# Mutating a minibinder against an MmcQ/YjbR family DNA-binding protein

The surface covered by the binder lay mostly along two helical stretches of the target, an MmcQ/YjbR family DNA-binding protein from Actinomycetota.

Target sequence: MPNWDDVVRIGSGLPEVEESTWYRTPSLKVRGKGFARLRTEDSAPDTGLVLMCSLEEKEALLASGDPAFFTTPHYDGYGAILVDLDRVDPQQLAELVEEAWRRKAPATVVRHHDG

Starting minibinder, 69 residues: MELLRHLRVLRKEGLSEKGRRAAMRMYVKAVKEGLVEELLEIMSDPERAFREIREFLKREAAEAEEENQ

Folding the sequences together gives this model.
């Protein structure tokens, strides 16, 4: 099952990504913009993950019926999806981490990555 | 979610961010209507996918104009 080290490995393969912290939580940033962080909130497990995403993608993920994806009232209307690392398919995790990076990276960085 | 794999391919074939967000809305609608397998089949074929996404966007635009009347 995936963990934060796997998220870091995936993110480190993307351009201009740095590992950082956000209010004492592990995070990934691109050019100073956070796109992934490990949850520290009201939940017990360290395997909780917050990924930036569009509201459209959030709605689709929640509609899919996959229990790995969820939200809380704190995140209502906010462009982030919560991911249960104990349940998420590793291939889907990799895809979502790249999408989160893509949403926060400068357009020039994204275009260079896409070739 | 199988849609993600198809959308990755479609991006390489030229799908815009606007088109990608539209495909996400199409997926939510397909869930509600029980047509997810049909949508996934369409999205697995880039030519069909681009056509259907364009038509979906046209229908949304037409509906938005009706609401303004």

One stretch of the target ran from E56 to S64, just beyond the loop residue S54, and the other from Q92 to R102. Both mixed glutamates with nonpolar residues.

Nothing was measured experimentally; all structures and binding effects were computational predictions. Each mutant was made from the baseline, the best design up to that point, and compared with it.

## R to E at position 25

The first mutation reversed a charge in binder helix 2. The starting design could not be placed reliably on the target, so R25 had no known partners. Following the mutation, the complex showed impaired predicted binding. The mutant's placement was also uncertain, although added negative charge may have been unwelcome near so many target glutamates.

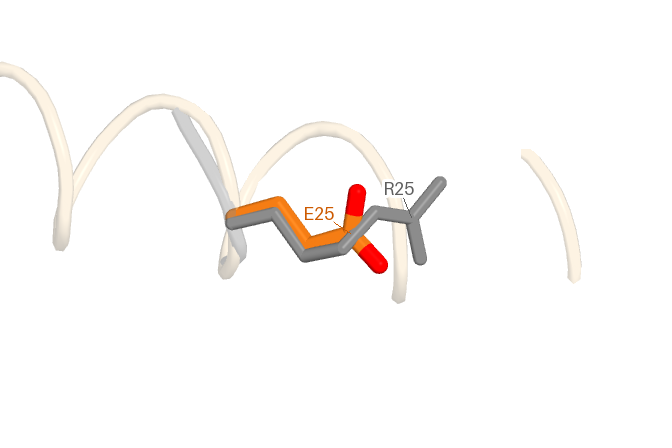
R to E at position 25, with the old binder laid onto the new pose, the old side chain gray and the new orange; target residues, blue in close-ups, were too distant to draw. Each close-up shows one of several predicted models, with close polar atoms joined by dashes; the text goes by what most predictions agree on, which may be fewer bonds.

## R to T at position 11

R11, in binder helix 1, likewise had no assignable contacts. With threonine in place, the binder was predicted to bind worse, and the starting design remained the baseline. No dependable pose emerged to explain this. Losing a positive charge could have mattered, as could threonine's weaker preference for helices.

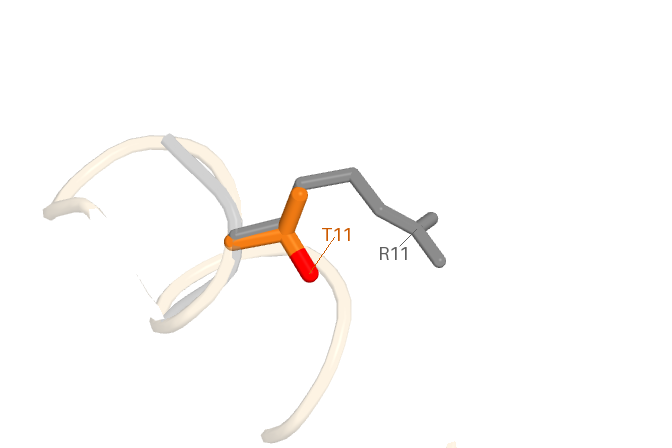
R to T at position 11, with the old binder laid onto the new pose and no target residue near enough to draw.

## E to K at position 55

This mutation reversed the charge of E55 in binder helix 4, whose contacts were also unknown. Predicted binding with lysine improved greatly, and the mutant became the baseline.

The binder now had a credible pose, yet K55 made no consistent contact with the target. The benefit may have been electrostatic, since charges act over a distance and the target site was acidic.

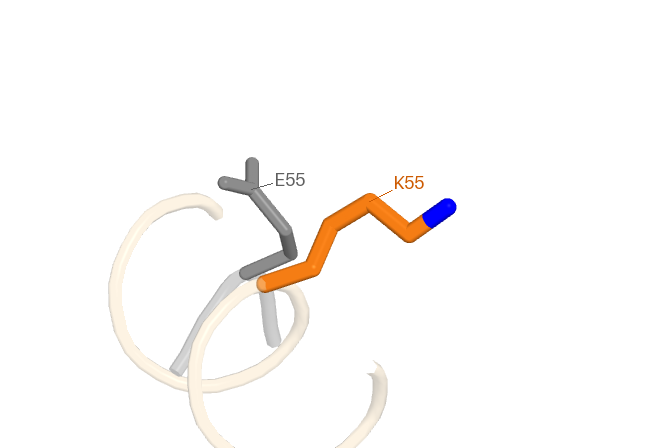
E to K at position 55, with no target residue near enough to draw.

## V to K at position 28

V28, in binder helix 2, rested against target E59 and A60. Following the change to lysine, the complex showed severely impaired predicted binding. The binder could no longer be placed reliably. Even beside a glutamate, a long, charged side chain probably suited this spot less than a compact, nonpolar one.

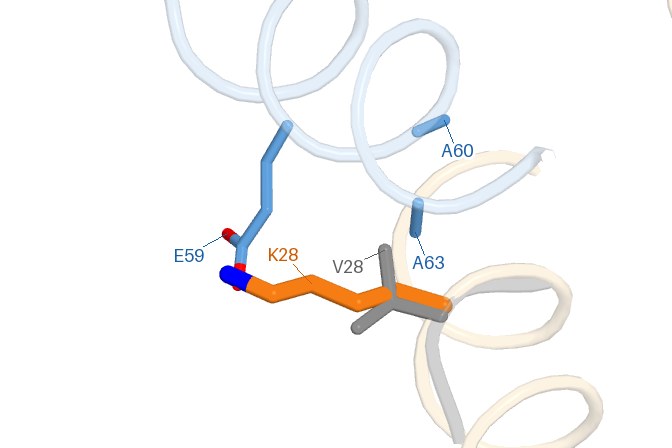
V to K at position 28, laid onto the earlier pose beside target E59, A60 and A63.

## M to S at position 1

M1, in the loop at the binder's N terminus, lay against target A60, L61 and S64 and made a backbone hydrogen bond to Q92. With serine in place, the binder was expected to bind far worse.

S1 touched only Q92, and binder R20 lost its salt bridge to target E57. Serine was probably too short and polar to cover the patch that methionine had reached.

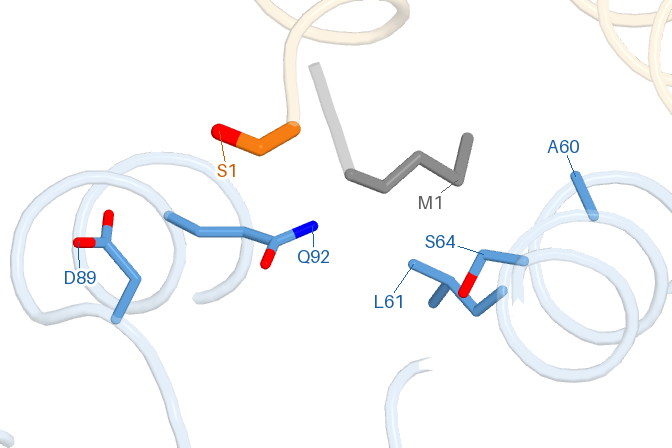
M to S at position 1, with target A60, L61, S64, D89 and Q92.

## M to T at position 1

Threonine next replaced binder M1, which bridged target A60, L61 and S64 on one side and Q92 on the other. Predicted binding with this mutation worsened.

T1 only grazed target Q92 and E95. Binder R8 gained a salt bridge to target E99, while binder R20 lost its bridge to E57. The new pairing apparently did not make up for the losses.

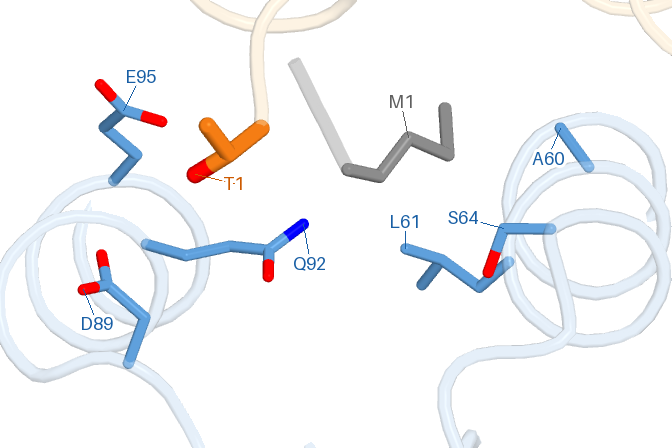
M to T at position 1, with target A60, L61, S64, D89, Q92 and E95.

## R to N at position 21

R21, in binder helix 2, leaned on target E56. Following the change to asparagine, the complex showed essentially unchanged predicted binding, and the mutation was not kept.

N21 still touched E56 and added a hydrogen bond to target S54, but binder V31 lost contact with target A63. The gain and loss may have offset each other.

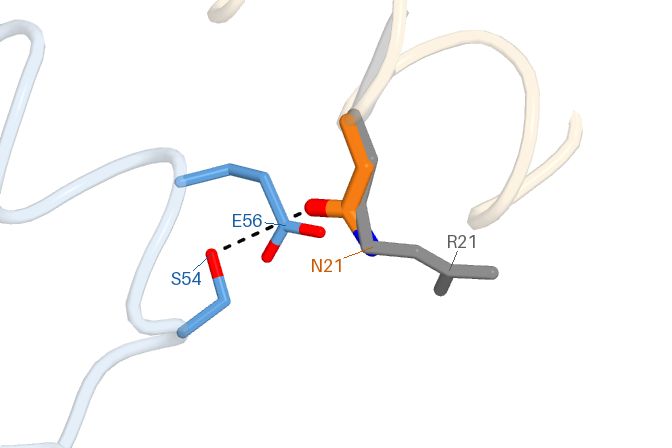
R to N at position 21, with target S54 and E56.

## M to W at position 1

A bulky aromatic residue replaced binder M1, the partner of target A60, L61, S64 and Q92. With tryptophan in place, the binder was predicted to bind worse.

W1 kept A60 and L61 but lacked the S64 contact and the hydrogen bond to Q92. Binder L4 gained contact with target E95, and binder V31 parted from target A63. The rigid ring may have nudged the binder out of its fit, suggesting that nonpolar character alone was insufficient.

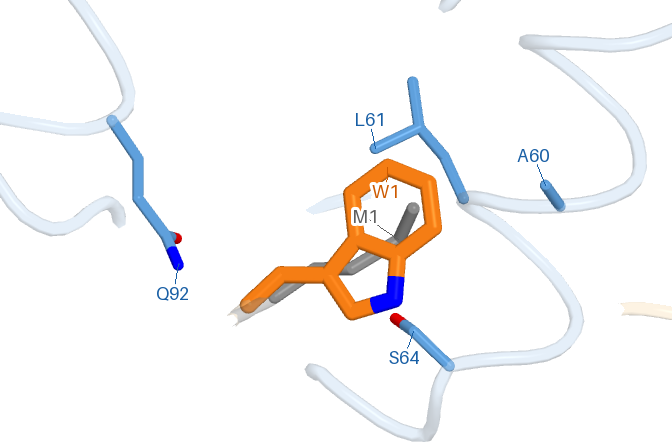
M to W at position 1, with target A60, L61, S64 and Q92.

## M to K at position 24

M24, in binder helix 2, sat against target E56, E57 and A60. Predicted binding with lysine worsened sharply, and the pose became uncertain. Neighboring glutamates can seem to invite a positive charge, but this position probably used their nonpolar stems and the alanine, where burying a charge would be costly.

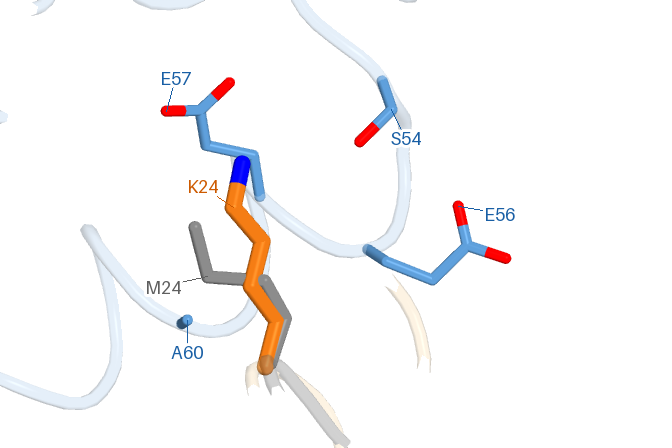
M to K at position 24, laid onto the earlier pose beside target S54, E56, E57 and A60.

## L to K at position 4

L4, in binder helix 1, met target L96. Following the change to lysine, the complex showed greatly impaired predicted binding. No trustworthy pose remained. The paired leucines had likely shielded each other from water, a role that a charged residue would fill poorly.

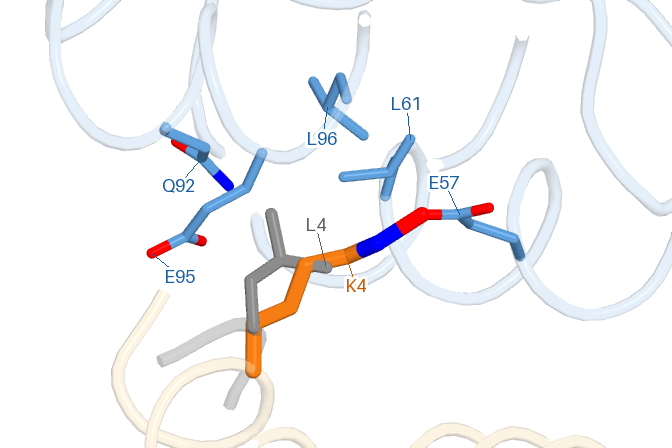
L to K at position 4, with target E57, L61, Q92, E95 and L96.

## E to K at position 33

E33, in binder helix 2, had no stable partner on the target. With lysine in place, the binder was predicted to bind better, and K33 joined K55 in the baseline.

K33 found no regular partner either, so contacts did not explain the gain. As at position 55, a more positive binder may have complemented the acidic site from a distance.

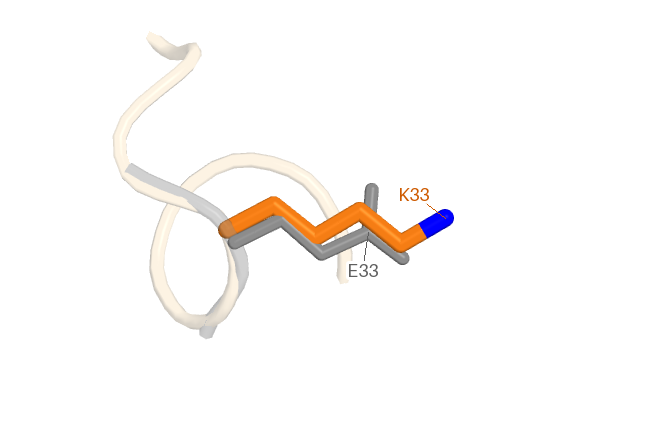
E to K at position 33, with no target residue near enough to draw.

## M to T at position 1, alongside K33

In the updated baseline, binder M1 still touched target A60, L61 and S64 and hydrogen-bonded to Q92. Predicted binding with threonine worsened again. T1 merely brushed S64 and Q92, suggesting that its short side chain could not reach the nonpolar patch.

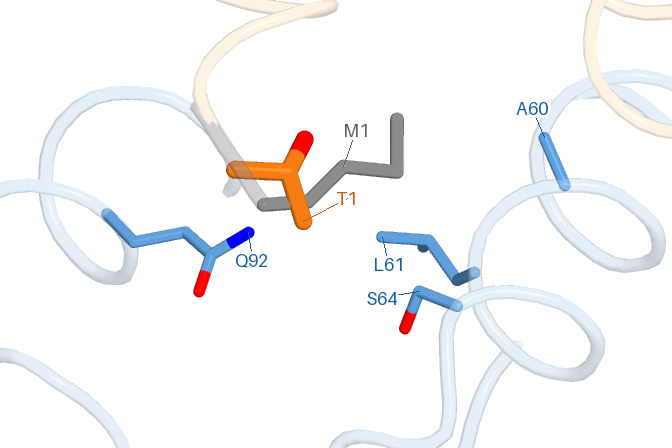
M to T at position 1, with target A60, L61, S64 and Q92.

## M to F at position 24

This mutation put an aromatic ring where binder M24 met target E56, E57 and A60. Following the change, the complex showed improved predicted binding, and F24 was carried forward with K33 and K55.

F24 touched the same target residues. Its flat, uncharged ring may have covered them more snugly than flexible methionine, with less freedom of movement to lose on binding.

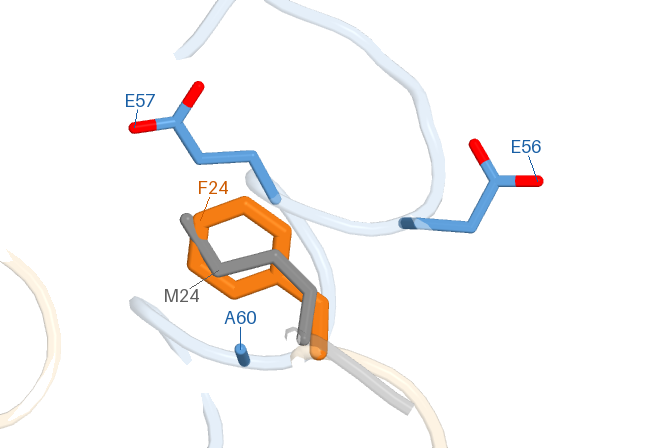
M to F at position 24, with target E56, E57 and A60.

## M to T at position 1, alongside F24

Binder M1 now lay against target A60 and L61 and retained the backbone hydrogen bond to Q92. With threonine in place, the binder was once more expected to bind worse. T1 contacted only Q92. Similar results in three backgrounds pointed to the loss of A60 and L61 packing as a likely cost.

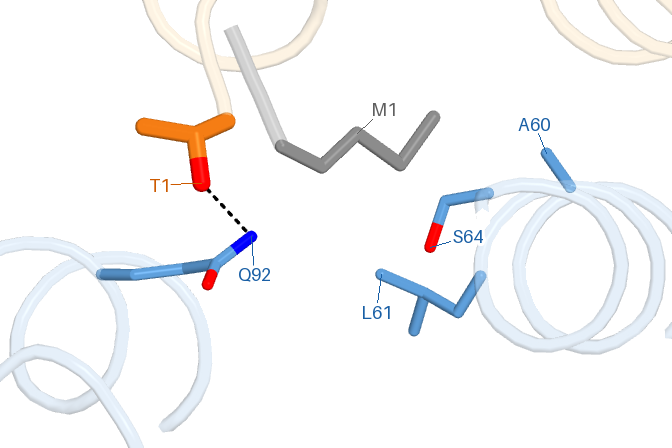
M to T at position 1, beside target A60, L61, S64 and Q92.

## Y to E at position 27

Y27, in binder helix 2, covered target A60 and S64. Predicted binding with glutamate worsened greatly, leaving the binder without a well-defined placement. Removing a broad ring and bringing negative charge toward an acidic surface could both have contributed.

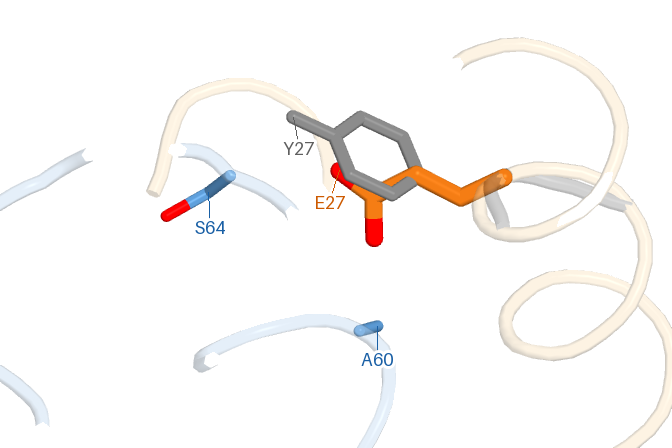
Y to E at position 27, laid onto the earlier pose beside target A60 and S64.

## R to K at position 5

R5, in binder helix 1, made only glancing contact with target E95. Following the change to lysine, the complex showed about the same predicted binding, and the baseline kept arginine. K5 touched E95 just as lightly. A swap that preserved charge at a marginal contact probably disturbed little.

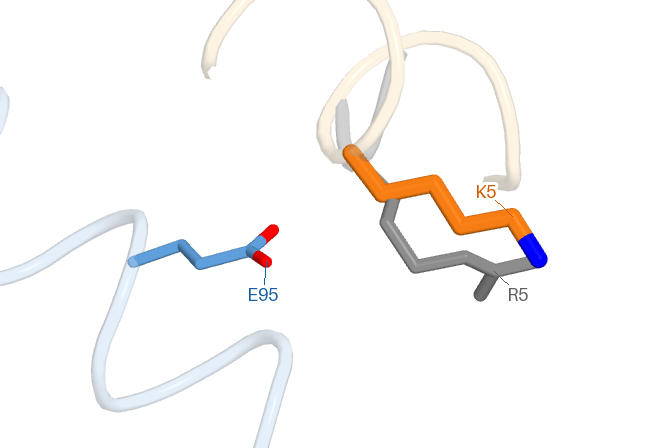
R to K at position 5, with target E95.

## E to S at position 17

E17, in binder helix 2, made no persistent contact with the target. With serine in place, the binder was predicted to bind far worse.

The pose became unreliable, which the contacts did not explain. E17 may have stabilized the binder's own helix or fold. Removing a negative charge was evidently no guarantee of improvement.

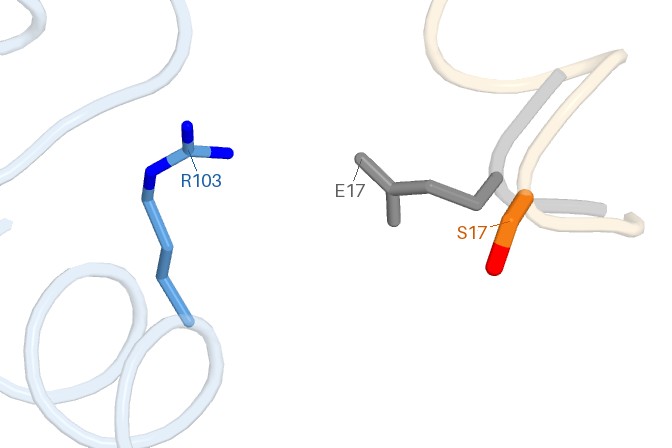
E to S at position 17, with target R103.

## R to M at position 25

R25, in binder helix 2, lay along target E56 and formed a salt bridge with it. Predicted binding with methionine roughly held, and the baseline was unchanged.

M25 preserved the packing without the salt bridge, suggesting that the bridge added little. The earlier result with glutamate here may therefore have reflected repulsion more than the loss of arginine.

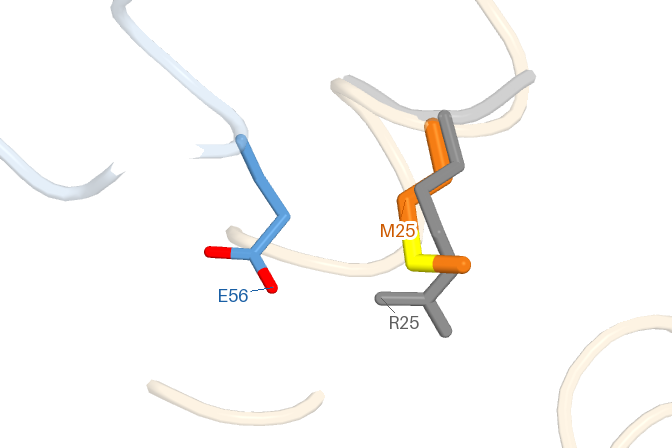
R to M at position 25, with target E56.

## F to W at position 24

This mutation enlarged the ring of binder F24, which rested on target E56, E57 and A60. Following the change, the complex showed severely impaired predicted binding.

W24 kept those partners, and binder L4 gained contact with target Q92. However, binder M1 lost target L61, and the salt bridge from binder R20 to target E57 disappeared. Tryptophan was probably too large to fit without displacing other parts of the interface.

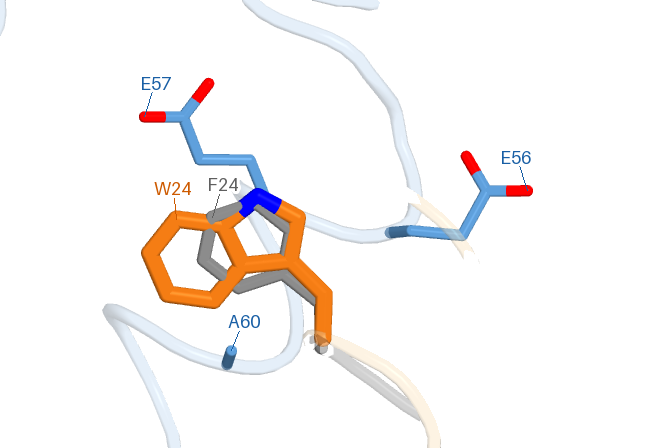
F to W at position 24, with target E56, E57 and A60.

## The final design

The best design combined E to K at position 55, E to K at position 33 and M to F at position 24. Its predicted binding was far better than that of the starting design, and its interface was modelled with confidence.

Final sequence: MELLRHLRVLRKEGLSEKGRRAAFRMYVKAVKKGLVEELLEIMSDPERAFREIRKFLKREAAEAEEENQ

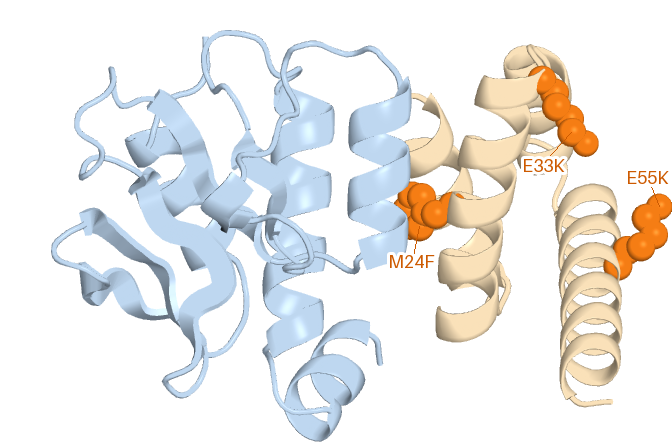
The whole final complex, with the target pale blue, the binder pale orange and the side chains that differ from the start as orange spheres.

## What this target wanted from a binder

The predictions favored an uncharged core of binder residues covering target A60, L61, L96 and their neighbors. Methionine suited position 1 better than serine, threonine or tryptophan. Positions 4 and 28 favored nonpolar leucine and valine over lysine, and position 27 favored tyrosine over glutamate. At position 24, phenylalanine did best, ahead of methionine, while lysine and tryptophan fared far worse.

Around that core, binder arginines paired with target glutamates: R8 with E95 and E98, R11 with E99, R20 with E57 and E99, and R25 with E56. R8 and R20 were never mutated, nor was binder V31 against target A63, so their importance remained an inference. Positions 5, 21 and 25 tolerated lysine, asparagine and methionine, respectively.

Away from direct contact, the predictions favored lysine over glutamate at binder positions 33 and 55, but glutamate over serine at 17. They argued against placing charge in the core, shortening M1, oversizing position 1 or 24, replacing R11 with threonine, or making position 25 acidic.